Engineer: The binder covers a largely hydrophobic surface, formed by a helix, neighbouring strands and loops, on a conifer ADP-ribosyl cyclase/cyclic ADP-ribose hydrolase.

The target sequence is: MDGFNSYVPPTTKISFQSDKRFHVFLSFRGKELRETFVNHLYEALSAAGLRVFLDTKELKRGEFIDESLKAAIKSSAIRIPIFSKCYAESVWCLREATCMLEAPESSQRGEARGRLVVEVPADTRNSMGLIIPLFYDVEPTHVRFPQSDSSPYAHYFAKHYENGRFEREEIERWKQSLREISSKSGWSMELTGG

The starting minibinder, 82 residues long, is: MKKLKKRIKKEVDKAIAEQEGTIVSVIYDKKTNTVKATLKKKNGKTVETEFKPKSKEELELIEIYLIAAHRANIIEELLKKQ

Computed backbone of the complex, before any changes:
Amino acid sequence: MDGFNSYVPPTTKISFQSDKRFHVFLSFRGKELRETFVNHLYEALSAAGLRVFLDTKELKRGEFIDESLKAAIKSSAIRIPIFSKCYAESVWCLREATCMLEAPESSQRGEARGRLVVEVPADTRNSMGLIIPLFYDVEPTHVRFPQSDSSPYAHYFAKHYENGRFEREEIERWKQSLREISSKSGWSMELTGG
Amino acid sequence: MKKLKKRIKKEVDKAIAEQEGTIVSVIYDKKTNTVKATLKKKNGKTVETEFKPKSKEELELIEIYLIAAHRANIIEELLKKQ
């Protein structure tokens, strides 16, 4: 035998292993926001040593989130919806925000019996990951009450109801997701984009 | 821009290191043109540190680096619980 090893291992997806999973998932809308604020934030988070999932959905045009995207959300320890004036235009973003609330990290259920760790109930927010919104040029109340006259989201939701492509129950779930995320603000930061 | 990013990052990192705490909020006060970061120390007390941006570019960079530091603090805490 010539001693040559002809086996080439398959390409490994490193983003979903326990020591190589993403730390941060960014959900956002808009090419201009991506090219400015989001890119700068991505670079800063990466420079701080964080592995960041940057979804490029504005380039893909899809409206449904698939199982690989759901897995990326579920495996991320910090989930950041970047609420801008156009966030609620994107059905993709609304579905991502809803997934953030519905997708607890299942590995914590099996790993809760580690060393001397203060016991936390298996269904606590620690097992669900952290959702820490950023409010870019919008007020938290605009996101919490998306149909109010002062919210930039009101006309987007009017369009979603009139469009006929979405179940009314799902649109109601999107609104509830926005309300819940914007109300958890023990971690909220207020930003003014100028 | 590269020089501005480096200077602002150094300024933010220095201010955070001096306080030995974790960031819990970041607010921009338009009336005083001041970014206020609130940190929680291990003893449970809070302290504020302030930044006065000289341009919209500085404001956004200060906010970005504070956000990045906040997220890193959170990840460090989560890793300690493993």

How do they meet?

Analyst: Mostly through the binder's second helix, with help from its first helix and first strand. All structures and binding effects here are computed, not measured. Each step is compared with the working design, the best variant so far.

Engineer: What does V26→L do in the first strand?

Analyst: Predicted affinity falls sharply. Valine rests against the target's M189, while the leucine variant has no reliably predicted placement. There may be too little room for a longer side chain, and valine stays.

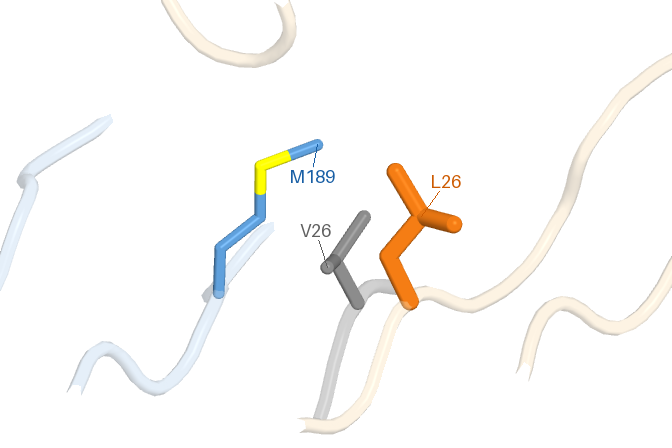
V26→L is overlaid on the earlier pose near target M189, with the old side chain gray, the new one orange and target residues blue. Each close-up shows one of several predicted models, with close polar atoms joined by dashes; some don't hold up in repeat predictions, and the text doesn't count them.

Engineer: And E63→F, in the second helix?

Analyst: Predicted affinity rises greatly, and this becomes the working design. Glutamate lies against target L191, whereas phenylalanine nestles among L134, W187, S188 and M189. An aromatic ring probably suits this greasy patch better than a charge does. The binder also shifts, bringing its I23 and V26 against target W187 and forming a backbone hydrogen bond between its Y28 and target S188.

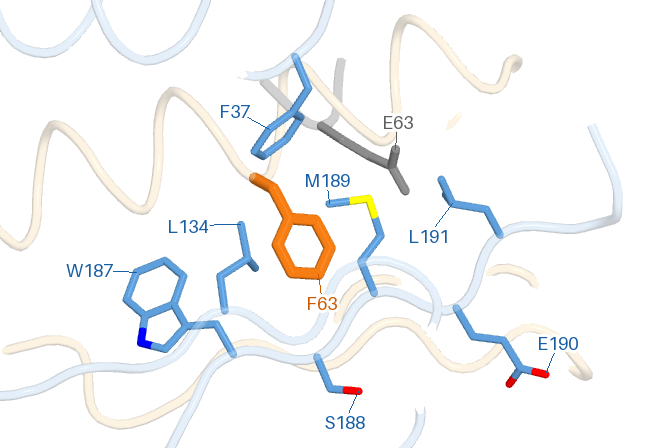
E63→F is shown with target L134, W187, S188, M189 and L191.

Engineer: What about T49→V, in the third strand?

Analyst: Predicted affinity holds level. Neither side chain makes lasting contact with the target, and the working design keeps threonine.

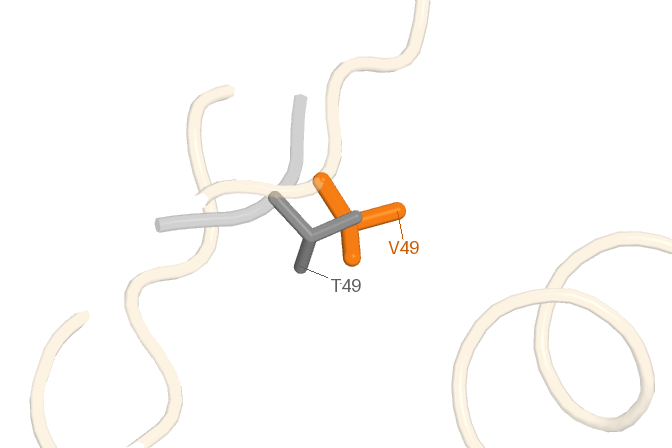
T49→V is shown with no target residue near enough to draw.

Engineer: How does Y65→V fare in the second helix?

Analyst: It lowers predicted affinity, so tyrosine stays. Tyrosine leans on target A44, which valine seems too short to reach. The binder moves as well, and its K5 stops packing against target H40.

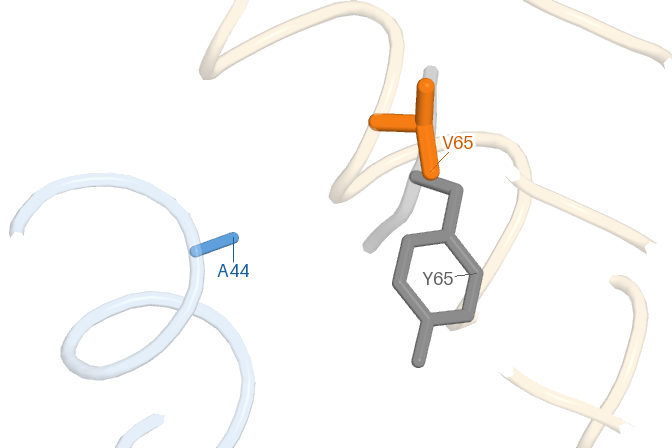
Y65→V appears beside target A44.

Engineer: What happens with V26→G?

Analyst: There is little change in predicted affinity. Glycine gives up valine's contact with target W187 but keeps the backbone hydrogen bond to S188, suggesting that the side chain is dispensable here. The working design retains valine.

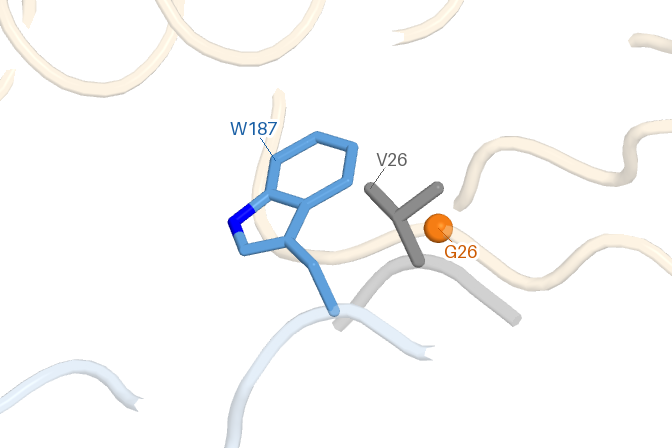
V26→G appears beside target W187.

Engineer: And I64→Y, in the second helix?

Analyst: Predicted affinity falls steeply, and the mutation is dropped. Isoleucine fits against F37, H40 and L41 on the target's helix. With tyrosine, no dependable binding arrangement emerges, perhaps because the ring is too bulky to sit between the helices.

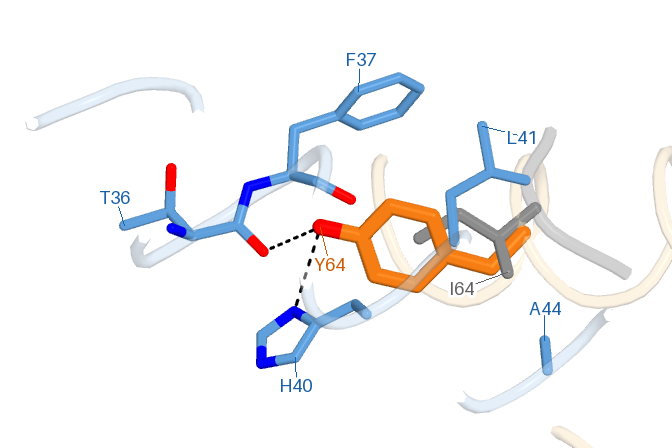
I64→Y is drawn with target T36, F37, H40, L41 and A44.

Engineer: What about I67→V, a turn further along?

Analyst: Predicted affinity falls, so isoleucine remains. Both side chains touch target L41 and W187, but the binder's neighbouring L66 loses contact with W187. Removing a carbon plausibly loosens the hydrophobic packing.

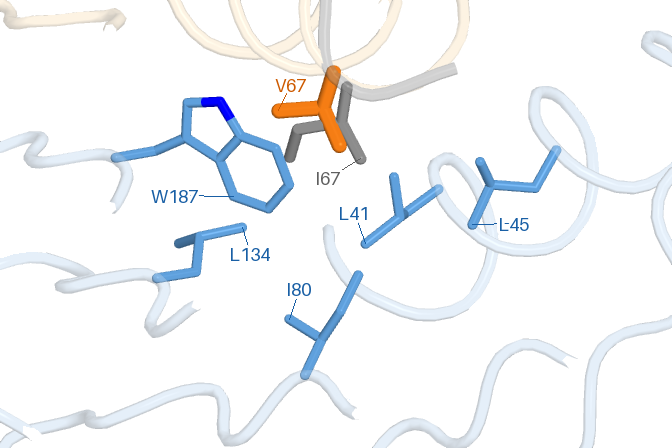
I67→V is shown among target L41, L45, I80, L134 and W187.

Engineer: What does L59→D do in the same helix?

Analyst: It brings a fall in predicted affinity and is set aside. Leucine covers target M189 and L191, while aspartate keeps only L191. Binder K30 gains a salt bridge to target E190, but binder Y28 loses its backbone bond to S188, and binder F63 leaves W187. A charge seems a poor substitute for this nonpolar contact.

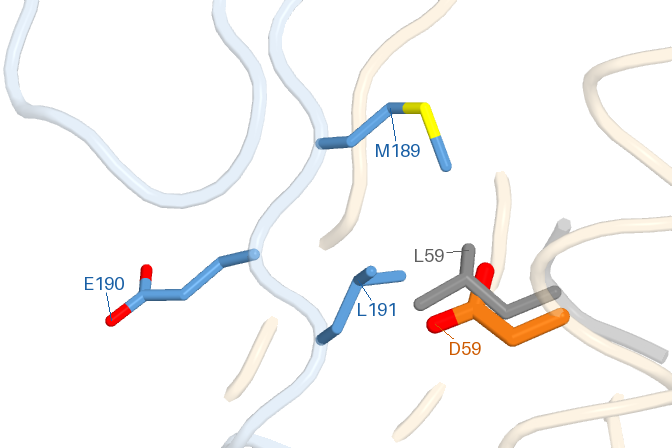
L59→D is drawn with target M189, E190 and L191.

Engineer: How about F63→L?

Analyst: Predicted affinity falls a long way, so phenylalanine stays. Of the ring's target partners, L134, W187, S188 and M189, leucine keeps only M189. The binder shifts, and its Y28 loses the backbone bond to target S188. In this design, hydrophobicity alone apparently cannot replace the ring.

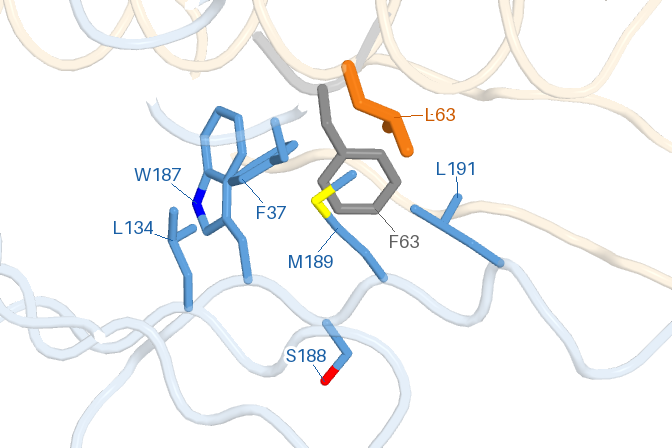
F63→L appears with target L134, W187, S188, M189 and L191.

Engineer: And L78→I, near the end of that helix?

Analyst: Predicted affinity is essentially unchanged. Leucine only grazes target A77 and S127, and isoleucine has no persistent contact, so little seems at stake. Leucine is kept.

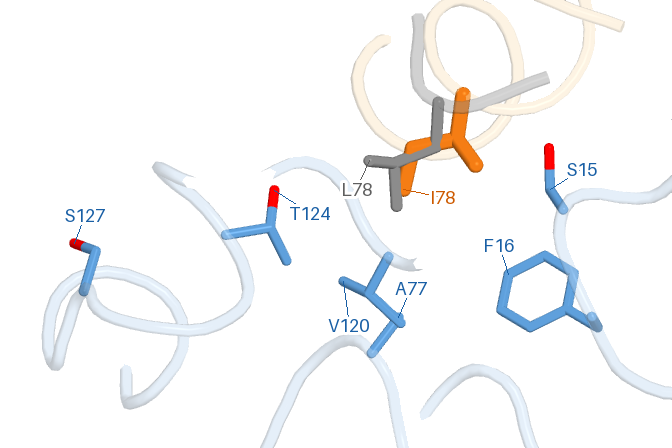
L78→I is shown with target residues including A77 and S127.

Engineer: What comes of I75→H?

Analyst: The mutation leaves predicted affinity about where it is and is not carried forward. Isoleucine sits against target H23, L50 and I78, whereas histidine just brushes H23 and L50. Binder K30 gains contact with target L191, which might offset the loss.

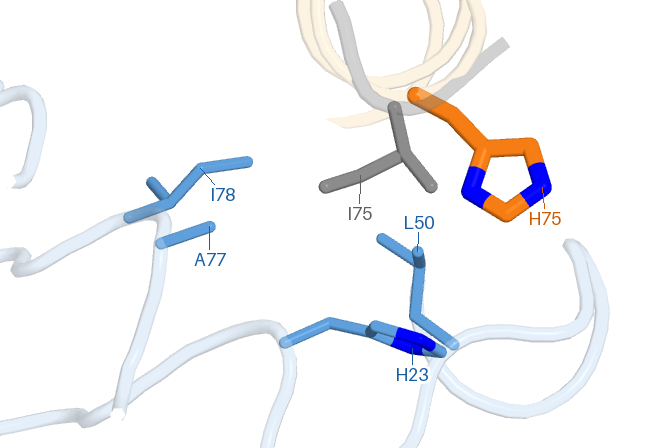
I75→H is drawn with target H23, L50, A77 and I78.

Engineer: And I67→W?

Analyst: Predicted affinity falls heavily. Tryptophan keeps target L41 and W187 and adds I80, but the binder shifts and its Y28 loses the backbone bond to target S188. Together with the valine result, this suggests a space sized for isoleucine, which stays.

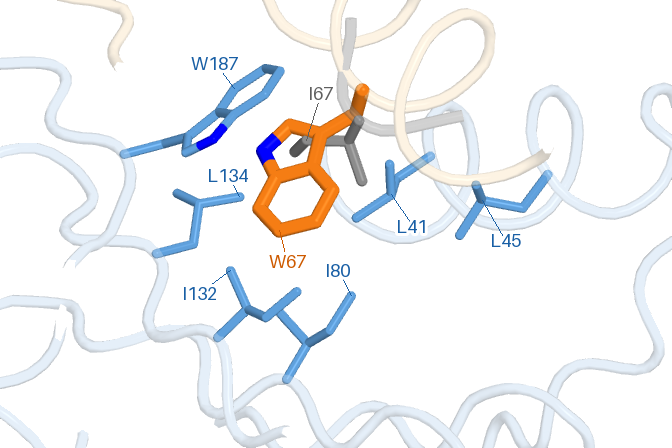
I67→W appears among target L41, L45, I80, I132, L134 and W187.

Engineer: What does R71→A do, also in the second helix?

Analyst: It gives a large rise in predicted affinity and joins the working design. Arginine presses against target L45, I78, I80 and I132, while alanine only skims L45, L50 and I78. Those residues are all hydrophobic, so burying a long, charged side chain there probably costs more than its contacts return. Binder I67 also gains contact with target L134, and binder H70 forms a hydrogen bond to W187, although some packing is lost elsewhere.

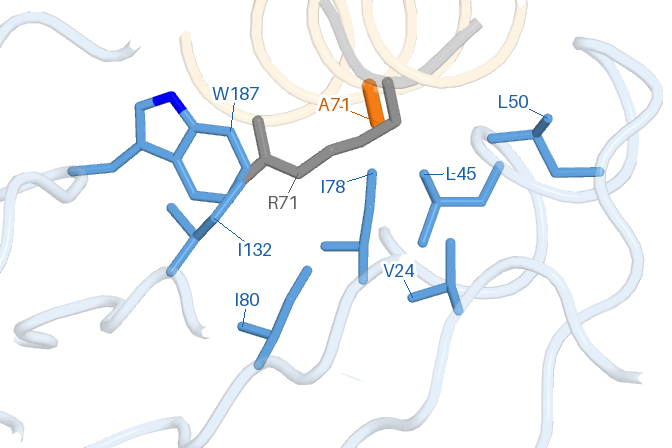
R71→A is shown with target L45, L50, I78, I80 and I132.

Engineer: How does V26→G fare in this background?

Analyst: Predicted affinity rises, and glycine is carried forward. Valine's packing against target W187 gives way to backbone hydrogen bonds with G186 and S188. As the binder shifts, its I23 meets target W187, its I27 meets S188, and its K5 hydrogen-bonds to H40. Glycine may let the strands pair more closely. The same mutation is neutral before R71→A, so its benefit appears to depend on that change.

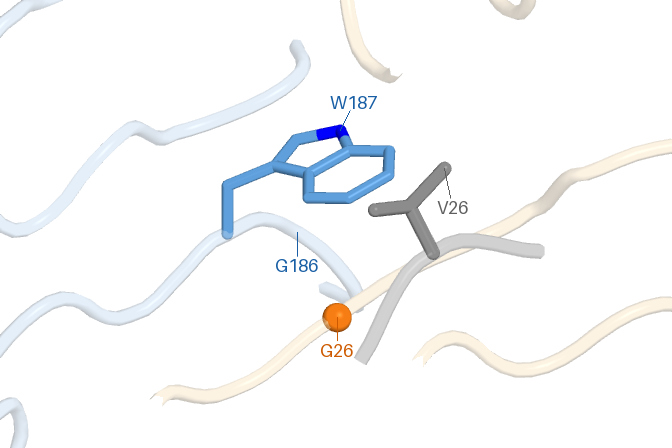
V26→G is drawn beside target G186 and W187.

Engineer: What about I27→H, next door?

Analyst: Predicted affinity hardly moves. Either side chain lies against target S188, though binder K30 loses contact with target T192. Isoleucine remains.

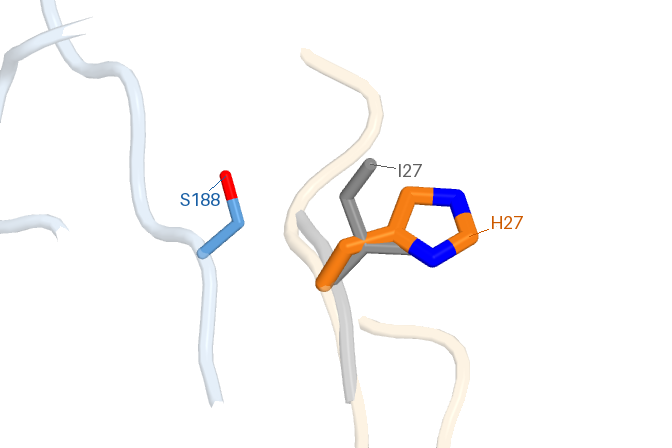
I27→H appears beside target S188.

Engineer: And F63→L on the current working design?

Analyst: This time predicted affinity holds steady. Leucine keeps target W187 and M189 while losing S188. With A71 and G26 in place, the binder may depend less on the ring, but the working design keeps phenylalanine.

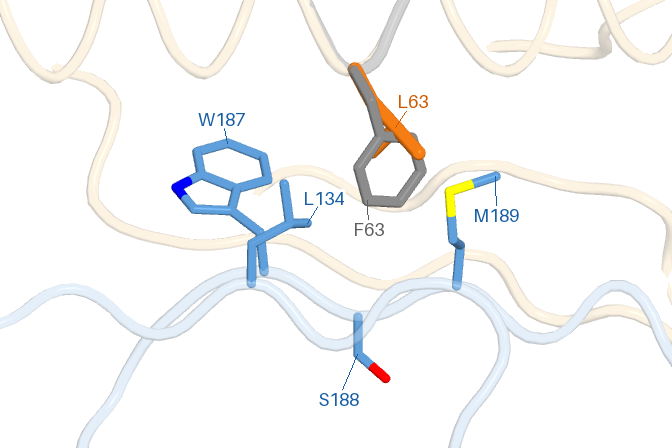
F63→L is shown with target L134, W187, S188 and M189.

Engineer: What does S25→D do in the first strand?

Analyst: It makes no clear difference to predicted affinity. Serine lightly touches target S185, G186 and W187, and aspartate settles against G186 without evident benefit. Serine stays.

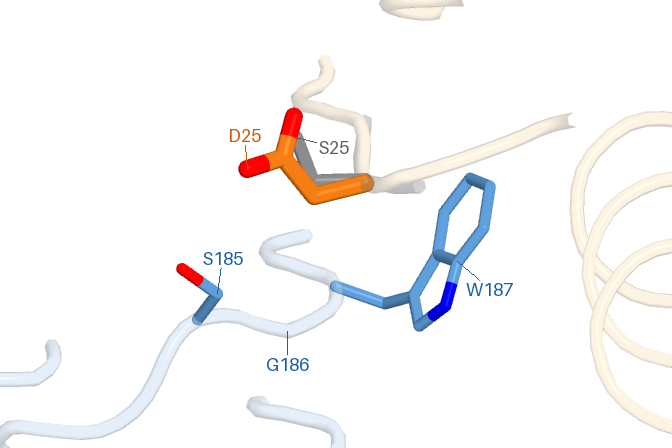
S25→D is drawn with target S185, G186 and W187.

Engineer: Which design ranks highest overall?

Analyst: The one carrying V26→G/E63→F/R71→A, with predicted affinity far above the start. Its sequence is: MKKLKKRIKKEVDKAIAEQEGTIVSGIYDKKTNTVKATLKKKNGKTVETEFKPKSKEELELIFIYLIAAHAANIIEELLKKQ

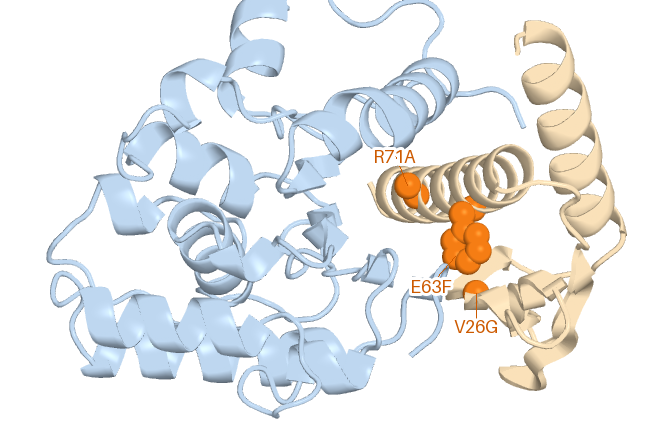
The final complex shows the target in pale blue and the binder in pale orange, with side chains that differ from the start as orange spheres.

Engineer: So what does this target want from a binder?

Analyst: The predictions favor a helix with a closely fitted hydrophobic face. On the binder, that means I64 against the target's F37, H40 and L41, Y65 over A44, I67 between L41 and W187, and L59 on M189. Binder position 63 does best with a nonpolar side chain against target W187 and M189: phenylalanine, or leucine once A71 and G26 are present. At position 71, small, neutral alanine is preferred to arginine.

They also favor a binder strand that pairs its backbone with target G186 and S188, through G26 and Y28, with glycine helping once A71 is in place. Binder positions 25, 27, 49, 75 and 78 tolerate the substitutions tried. The changes to avoid are charged side chains at 59, 63 and 71, extra bulk at 26, 64 and 67, and shortening at 65 or 67.